Q: The target is a putative adenylate kinase from Euryarchaeota, possibly one domain of it, and its sequence is: MMIALSGTPGTGKSSVADMLLQNGITVIRATETVDPYRLGADPDRDTDIIDDEQWAKEFRPIDGVVEGHLSHLLRADRIIILRCRPDILKERLERRGYSEDKVRENVEAELLDVILAEAVDIHGPEKIYEIDTTKDDMTSVTRKVLEVITGTATPASGTVDWLIACGDML
The binder is a nanobody, numbered sequentially along its chain, and it starts as: QVQLVESGGGLVQPGGSLRLSCVDSRSILRRYIANWYRQAPGKERELVAALRRSGKTYYADSVKGRFTISRDNAKNTVYLQMRDLKPEDTAVYYCNLMRSSFDRSSPWGQGTQVTVSS

Folding the sequences together gives this model.
């Protein structure tokens, strides 16, 4: 069974992946698989440009978790989407030293449900497990992720609408 | 590769109306969040309106009540209906899809100029 762990940069995916590895769960970091699909860097966005369509098409299924902000594009069996309230996300990304433009793009993407919308379009809502990480520590978030991995969680999508809470941040 | 083409801009008097169009030749607009942005000379590009796949909309405070975003999936077109135009609305208007990835197929077009002047 392949499980995607996705979410906007800054929602806690990397920390959760570290904890899953410590619990003996097989984890692949999507960033470690994209080199053959790299098209170049975009200095205006401080990010690598990836042929995500070809990457997703050619990705061989594994028994484990694939972690990365593009992993919801894969043909996974369950799709976990980490969410974070945009004002908290902004602070996290600024502490990482992202440029103002990169922070704005990612905060706007989280406000407008970009990753969730892509995941629902590709997989349907029955495969989606949305987890709000705003108030939880990473141990609590990892426990919720383990419930998805073991099949004890119920699918949940559309449980968060940041435009109601934070739309003025646009 | 997605190609977005903006049109419908022009010169208009204050209080006038324009309808901007954004056409997607590859029929991908209905699957993503469609946005209108604008950029005035010497200013940063700003989000003006967004239409989520659910049909929910967002508008910047400066245009709320005057601008309406809509979609016609049969024509693969997103519209920005602009009413009660003001000189402050003068800008190049861009249509864009919001995506989780960035690549050379990014949907930024050349934009369409809107000029509001008496």
């Amino acid at each position: 069974m392949m499980i995607a762990l996705s979410g906007t940069p800054g929602t806690g995916k990397s920390s959760v992946a570290d904890m899953l590895l410590q619990n003996g769960i097989t984890v692949i970091r999507a960033t470690e698989t994209v080199d053959p699909y790299r098209l170049g860097a975009d200095p205006d966005r401080d990010t690598d440009i990836i042929d995500d369509e070809q990457w997703a098409k050619e990705f061989r299924p594994i028994d484990g978790v694939v972690e990365g902000h593009l992993s919801h594009l894969l043909r996974a069996d369950r799709i976990i989407i980490l969410r974070c309230r945009p004002d908290i996300l902004k602070e996290r990304l600024e502490r990482r030293g992202y440029s103002e433009d990169k922070v704005r793009e990612n905060v706007e993407a989280e406000l407008l449900d970009v990753i969730l919308a892509e995941a629902v379009d590709i997989h349907g809502p029955e495969k989606i497990y949305e987890i709000d990480t705003t108030k939880d520590d990473m141990t609590s978030v990892t426990r919720k992720v383990l419930e998805v991995i073991t099949g004890t969680a119920t699918p949940a999508s559309g449980t968060v609408d940041w435009l109601i809470a934070c739309g003025d941040m646009l | 590769q997605v190609q977005l083409v903006e049109s419908g801009g022009g010169l208009v008097q204050p209080g006038g109306s324009l309808r901007l169009s954004c056409v997607d030749s590859r029929s991908i607009l209905r699957r993503y969040i469609a946005n209108w942005y604008r950029q005035a000379p010497g200013k940063e590009r700003e989000l003006v309106a967004a239409l989520r796949r659910s049909g929910k909309t967002y508008y910047a405070d400066s245009v709320k009540g005057r601008f309406t975003i809509s979609r016609d999936n049969a024509k693969n077109t997103v519209y920005l209906q602009m009413r009660d135009l003001k000189p402050e609305d003068t800008a190049v208007y861009y249509c864009n899809l919001m995506r989780s990835s960035f690549d050379r197929s990014s949907p930024w077009g050349q934009g369409t100029q809107v000029t509001v002047s008496s």
Every structure and every outcome discussed here is computed, and none has been measured. The first trial is S101G, in the binder's CDR3. What does removing that side chain do?

A: It brings a predicted gain, so G101 joins the working design. S101 hydrogen-bonds to the target's D52 and touches its L70; G101 keeps only slight contact with D52, H69 and L70. Elsewhere, the binder's R31 gains a salt bridge with the target's E53, and S100 gains a hydrogen bond to H72. The binder's E44 loses its salt bridge with the target's R104. With contacts both won and lost, they don't clearly explain the gain.

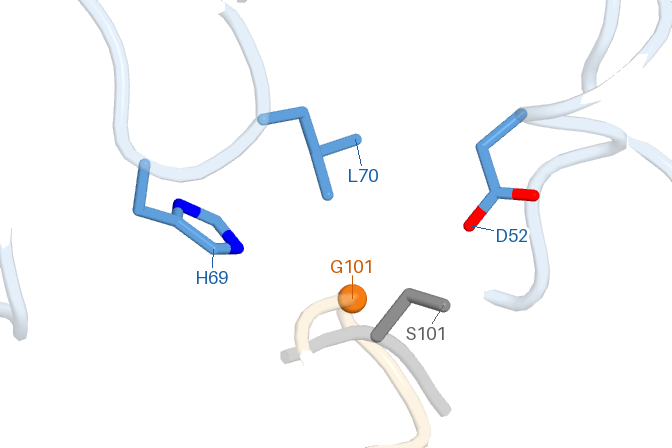
Close-up of S101G, with the old side chain in gray, the new one in orange and the target's D52, H69 and L70 in blue. The close-ups each come from a single predicted structure, whose polar contacts are dashed; the description keeps to bonds found in a majority of the models.

Q: Next door in CDR3, S100I swaps a small polar residue for a larger, greasy one. How does that fare?

A: The modelled interaction gets much weaker, and S100 stays. In the working design, S100 hydrogen-bonds to the target's H72 and E118, and its backbone also bonds to E118. With I100 the prediction gives no reliable placement, so there are no new contacts to compare. Size is a plausible reason: isoleucine is much bulkier than serine, and this spot may have little room.

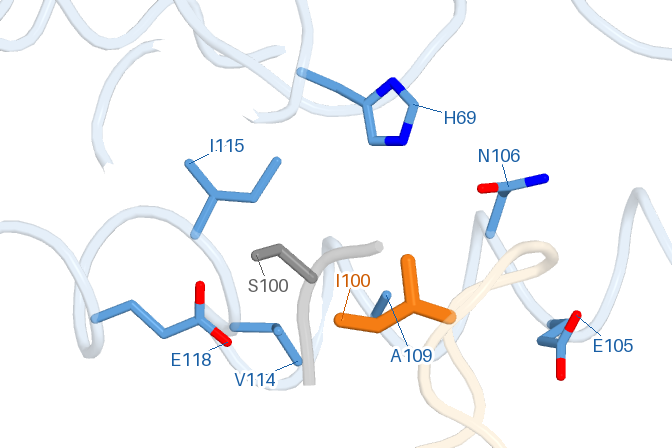
Close-up of S100I, with the variant laid onto the earlier design's pose and the target's H69, E105, N106, A109, V114, I115 and E118 drawn.

Q: R104F trades a positive charge for an aromatic ring, still in CDR3. Does the target accept it?

A: Yes, with a predicted gain, and F104 enters the working design. R104 hydrogen-bonds to the target's N106 and rests against A109. F104 lies against P9, H69, N106, A109, V114 and I115, a much broader contact. Several of those residues are apolar, so a large hydrophobic ring probably suits them better than a charged chain. The change comes despite some losses, including the hydrogen bonds from S100 to H72 and from S105 to the target's E105.

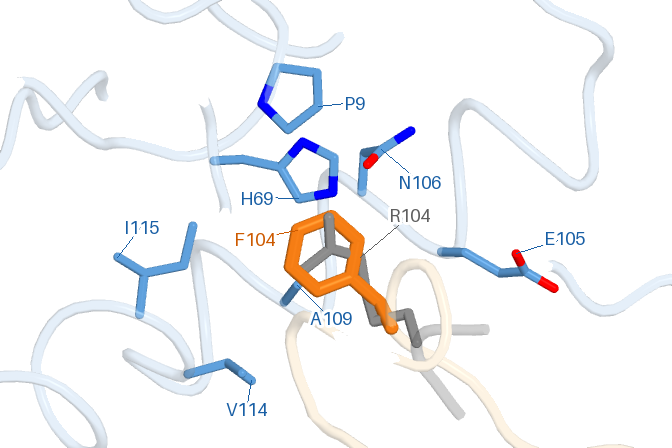
Close-up of R104F, with the target's P9, H69, E105, N106, A109, V114 and I115 drawn.

Q: Now three substitutions together: R31Y/S100R/G101E, one in CDR1 and two in CDR3. What happens?

A: There is a large predicted loss, and none is kept. Before the change, R31 forms a salt bridge with the target's E53, S100 hydrogen-bonds to E118 through both side chain and backbone, and G101 shares a backbone-to-backbone hydrogen bond with I50. The new residues have no dependable modelled position. E101 would bring negative charge to a spot near the target's D52, which may contribute, but the trial can't separate the three.

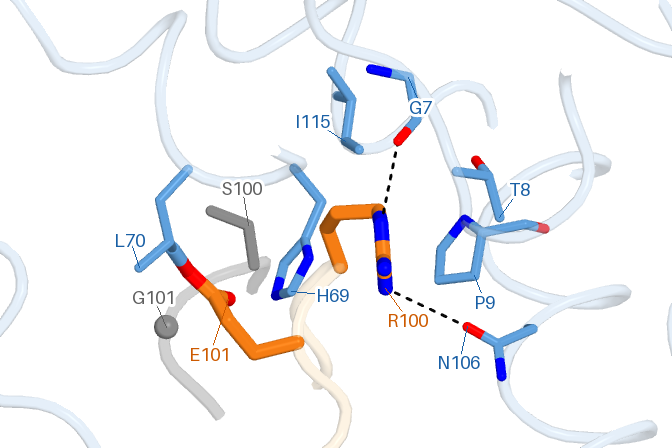
Close-up of S100R and G101E, with the target's G7, T8, P9, H69, L70, N106 and I115 drawn.

Q: Another triple, A50Y/S100V/F104H, touches CDR2 and CDR3. Is it any better than the working design?

A: No, the modelled interaction becomes far weaker and the binder's pose shifts. Y50 actually gains contact, lying against the target's L112 and hydrogen-bonding to its backbone. V100 touches I115 but loses both hydrogen bonds to E118. H104 gives up F104's broad contact for a slight one with K102 and E105. Losing that hydrophobic contact is a likely part of the problem, though the blame can't be divided. The working design stands.

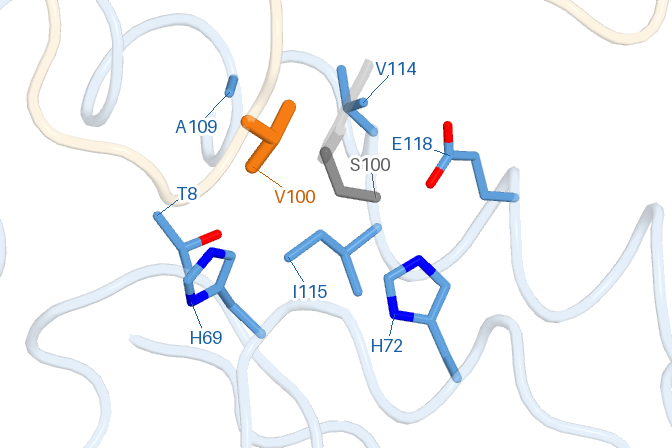
Close-up of S100V, with the target's T8, H69, H72, A109, V114, I115 and E118 drawn.

Q: What about G101E/F104Q/S105R, all within CDR3?

A: Again a large predicted loss, so all three are dropped. E101 loses the backbone bond to the target's I50 and has only light contact around D48, I50, D52, H69 and L70. Q104 holds no lasting contact where F104 had many. R105 does gain a salt bridge with the target's E108, but that evidently doesn't rescue the whole. Polar glutamine is probably a poor stand-in for phenylalanine here, though its share of the loss is unknown.

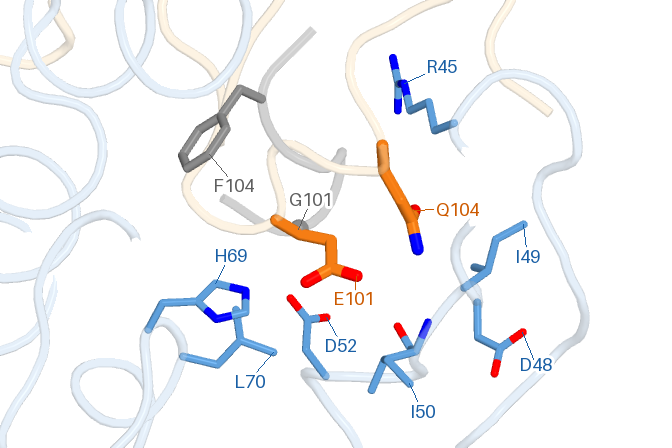
Close-up of F104Q and G101E, with the old binder laid onto the new pose and the target's R45, D48, I49, I50, D52, H69 and L70 drawn.

Q: R52I/R99S/S100A removes two positive charges and a hydroxyl, in CDR2 and CDR3. Surely charge matters against such an acidic target?

A: The trial still yields a predicted gain, and all three substitutions are carried forward. R52 had a salt bridge with the target's D113 and a hydrogen bond to the backbone of L112; I52 instead rests on L112's side chain. R99 gives up a salt bridge with D52, while S99 hydrogen-bonds to E118. A100 keeps its backbone bond to E118 without the side-chain one. The binder's K56 now pairs with D113, and its D103 with K102. Apolar I52 suits leucine, which may help, but the gain belongs to the set.

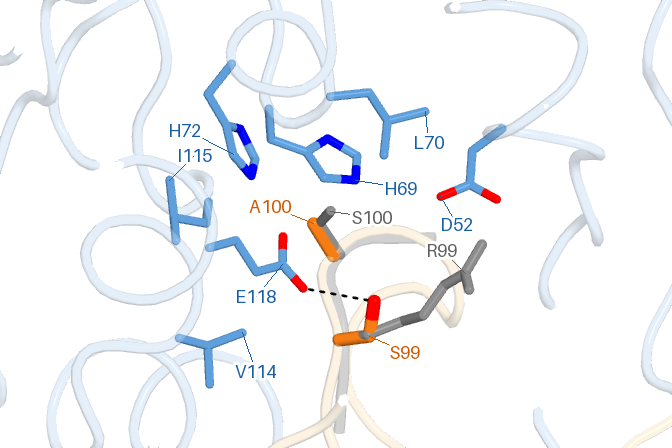
Close-up of S100A and R99S, with the target's D52, H69, L70, H72, V114, I115 and E118 drawn.

Q: With that as the working design, consider I33F/F102I/S106N, spanning CDR1 and CDR3.

A: The prediction falls sharply, and the trio is rejected. F33 keeps I33's contact with the target's V114 and adds A117. I102, however, loses the backbone hydrogen bond that F102 makes to the target's R45, leaving slight contact with T47 and H69. N106 only grazes R45. The binder's L47 also loses L112, and D103 loses its hydrogen bond to T47. These lost contacts fit a weaker interface, but don't show which substitution is responsible.

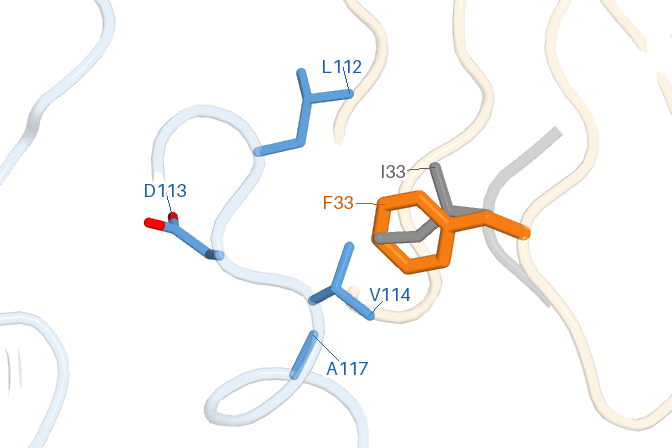
Close-up of I33F, with the target's L112, D113, V114 and A117 drawn.

Q: P107Y puts a large aromatic residue near the end of CDR3. Does the extra surface help?

A: It doesn't: the predicted loss is large, and P107 remains. Y107 reaches the target's I49, whereas P107 has only slight contact with D42. Yet L47 and A50 both lose their contact with L112, and F102 loses its backbone bond to R45. Proline is unusually rigid, so replacing it may disturb the loop, but that is only an inference.

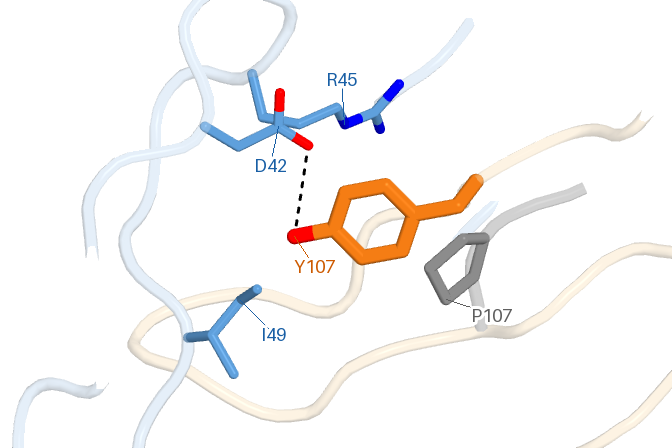
Close-up of P107Y, with the target's D42, R45 and I49 drawn.

Q: S99P goes the other way, placing a proline in CDR3. What does the model make of it?

A: It predicts a much weaker interaction, with a shifted pose, so S99 stays. S99's side chain hydrogen-bonds to the target's E118; P99 has no lasting contact, and its side chain can't form such a bond. That missing bond is one likely reason. M98 gains contact with L112, but L47 and A50 lose theirs, and R31 loses its salt bridge with E53.

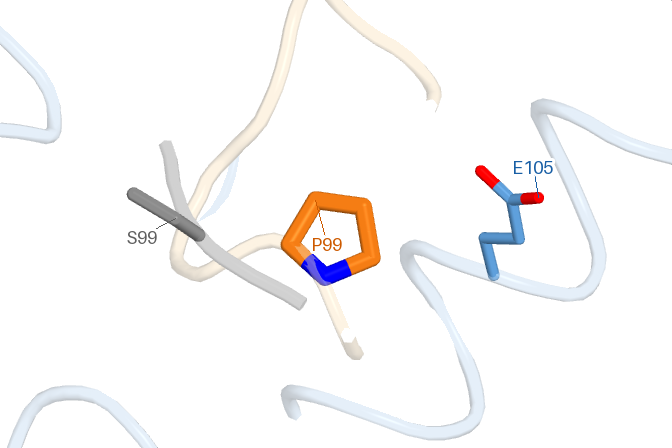
Close-up of S99P, with the old binder laid onto the new pose and the target's E105 drawn.

Q: In CDR2, Y58I replaces an aromatic residue with a smaller aliphatic one. Is hydrophobicity enough at this position?

A: Apparently not, as there is a plain predicted loss and Y58 is retained. Y58 lies against the target's L163 and L170; I58 reaches only L163. The smaller side chain probably covers less of this leucine patch. Away from the site, K56 loses its salt bridge with D113, and S99 its hydrogen bond to E118. P107 gains contact with I49 and G101 regains its backbone pairing with I50, but the total is still worse.

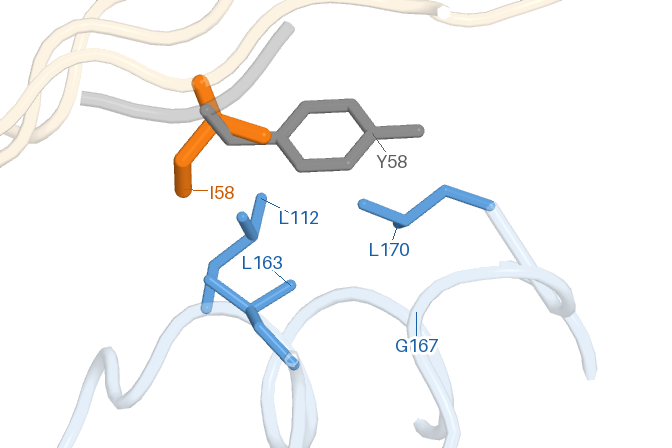
Close-up of Y58I, with the target's L112, L163, G167 and L170 drawn.

Q: And Y58N, a small polar residue at the same position?

A: This too is a predicted loss, plain rather than large, and the working design is unchanged. N58, like I58, keeps L163 but loses L170, and K56 again loses its salt bridge with D113. Asparagine is both smaller and more polar than tyrosine, so a weaker fit to the leucines is a reasonable inference.

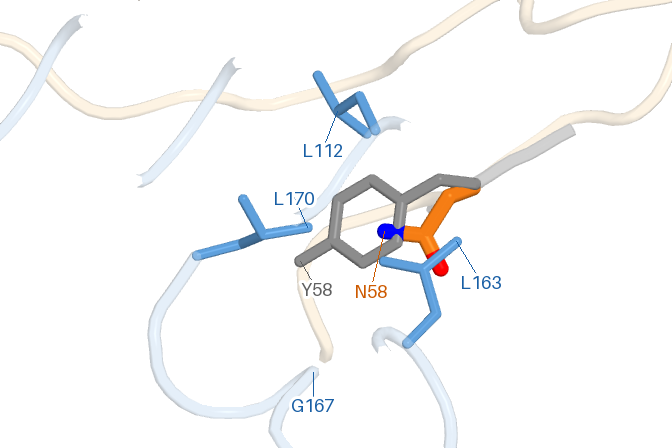
Close-up of Y58N, with the target's L112, L163, G167 and L170 drawn.

Q: R53G strips a charged side chain from CDR2. How much does that cost?

A: Next to nothing: the prediction is about the same, and the working design keeps R53. R53 touches the target's D121 and forms a salt bridge with it, while G53 has no lasting contact. That salt bridge therefore seems to contribute little to the modelled interaction, even though the charges are well matched.

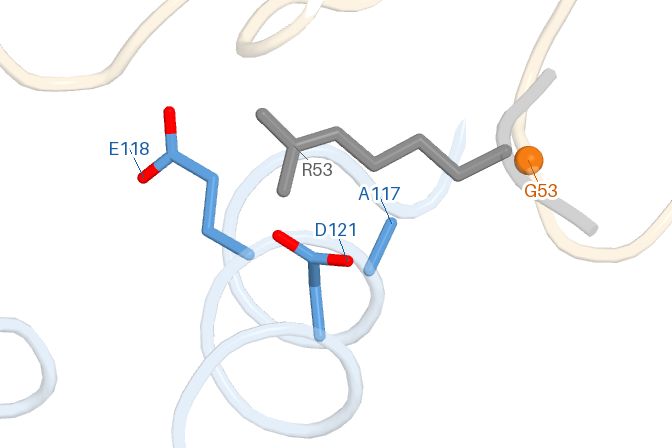
Close-up of R53G, with the target's A117, E118 and D121 drawn.

Q: Suppose R53G returns with company, as I33V/R53G/G101S. That also restores serine at 101.

A: The trio gives a predicted gain, and all of it enters the working design. V33 touches the target's L112 as well as V114, where I33 had only V114. S101 lies against D52 and shares a backbone-to-backbone hydrogen bond with I50. R31 gives up its salt bridge with E53 but now touches E118 and D121. Since R53G alone changes little, the benefit probably involves the other two, though nothing separates them. Serine now sits among different neighbours than in the starting design, so this needn't contradict the first trial.

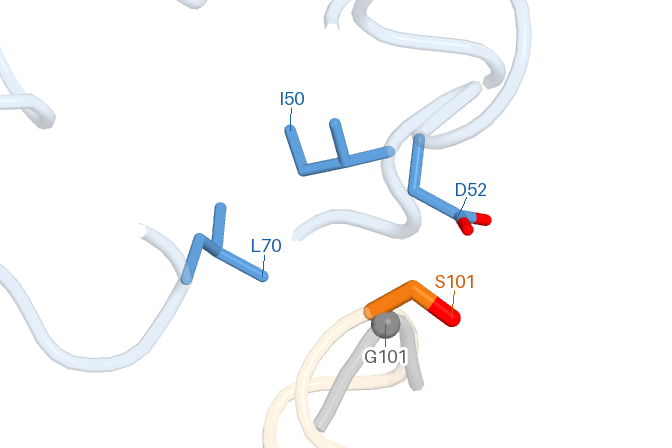
Close-up of G101S, with the target's I50, D52 and L70 drawn.

Q: Position 107 again, now P107L. Does a mid-sized hydrophobic residue work there?

A: No, the predicted loss is large, and proline stays. P107 now rests on the target's I49, but L107 has no steady contact. S101 loses its backbone bond to I50, and R31 swaps its contacts with E118 and D121 for a salt bridge with E53. As with tyrosine, the loss of proline's rigidity may matter.

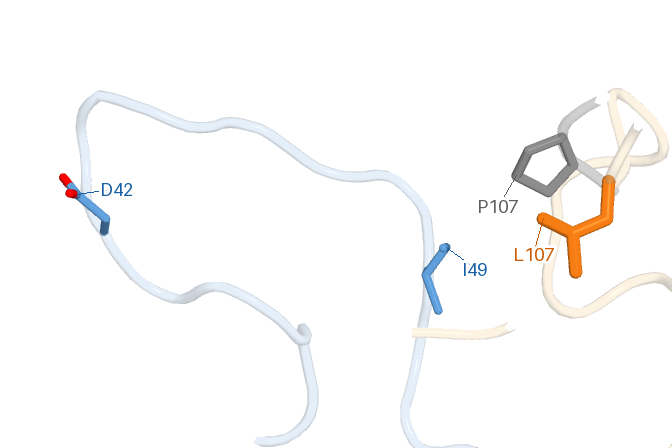
Close-up of P107L, with the target's D42 and I49 drawn.

Q: R30N/D103R/S105E rearranges charge across CDR1 and CDR3. What follows?

A: The modelled interaction gets plainly weaker, and the working design is kept. R30 loses its salt bridge with the target's D121. D103 had a salt bridge with K102 and a hydrogen bond to T47; R103 instead puts positive charge near K102. E105 gains a salt bridge with the target's R104 but sits near the acidic E105 and E108. Repulsion between like charges is a likely contributor, without showing which substitution matters most.

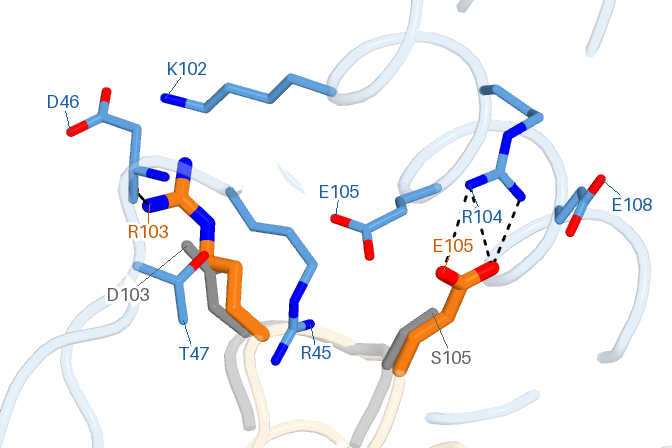
Close-up of D103R and S105E, with the target's R45, D46, T47, K102, R104, E105 and E108 drawn.

Q: And K56G, removing a lysine from CDR2?

A: The prediction barely moves, so K56 stays. K56 forms salt bridges with the target's D113 and D161 and touches L163, while G56 has no steady contact. As at position 53, visible charge pairing seems to add little to the predicted strength.

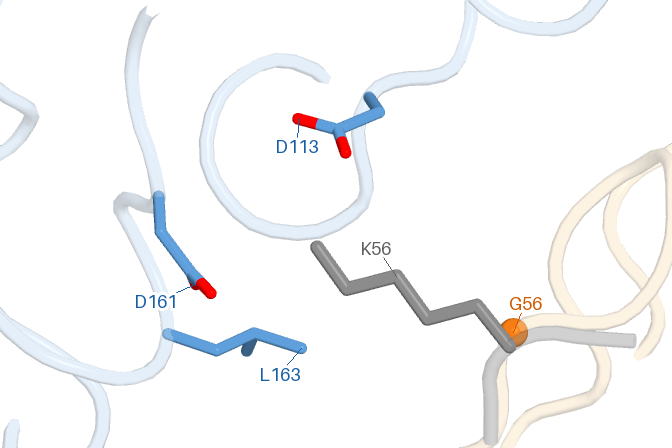
Close-up of K56G, with the target's D113, D161 and L163 drawn.

Q: Which design comes out on top overall?

A: The one formed by the I33V/R53G/G101S trial, a large predicted gain over the start with a confidently modelled interface. Its sequence is: QVQLVESGGGLVQPGGSLRLSCVDSRSILRRYVANWYRQAPGKERELVAALIGSGKTYYADSVKGRFTISRDNAKNTVYLQMRDLKPEDTAVYYCNLMSASFDFSSPWGQGTQVTVSS

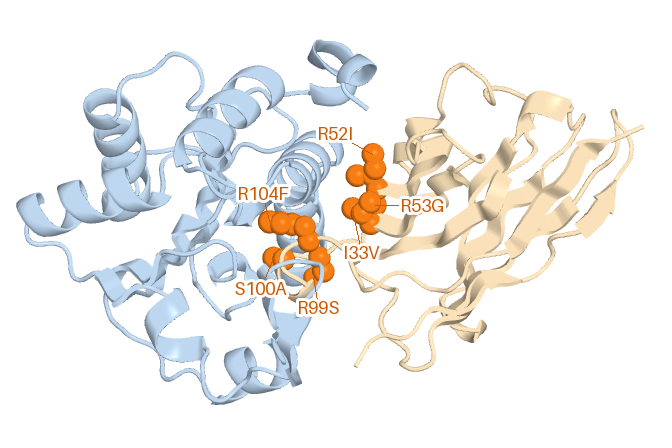
The whole final complex, with the target in pale blue, the binder in pale orange and the side chains that differ from the start as orange spheres.

Q: So what does this target want from a binder?

A: The predictions favor a hydrophobic core with selective polar contacts. At 104, phenylalanine suits the surface around P9, A109, V114 and I115; arginine does less well, and histidine and glutamine appear only in losing combinations. At 58, tyrosine covers L163 and L170 better than isoleucine or asparagine. Small apolar residues at 33 and 52, V33 and I52, suit L112 and its surroundings, though their gains came with other substitutions.

In CDR3, position 100 favors small residues: serine and alanine work, isoleucine fails alone, and valine and arginine fail in company. S99 can bond to E118, and proline there is costly. Position 101 accepts glycine or serine depending on context, while glutamate, close to D52, appears only in losing sets. P107 is best left alone, since both replacements cost heavily.

Charge needs judgement. D103 pairs with K102, and reversing it is part of a losing trial. But the salt bridges of R53 and K56 can go with little predicted change, so a matched charge at the edge is no guarantee of a stronger interaction. What to avoid is bulk at 100, lost aromatic surface at 58 or 104, and like charges brought together.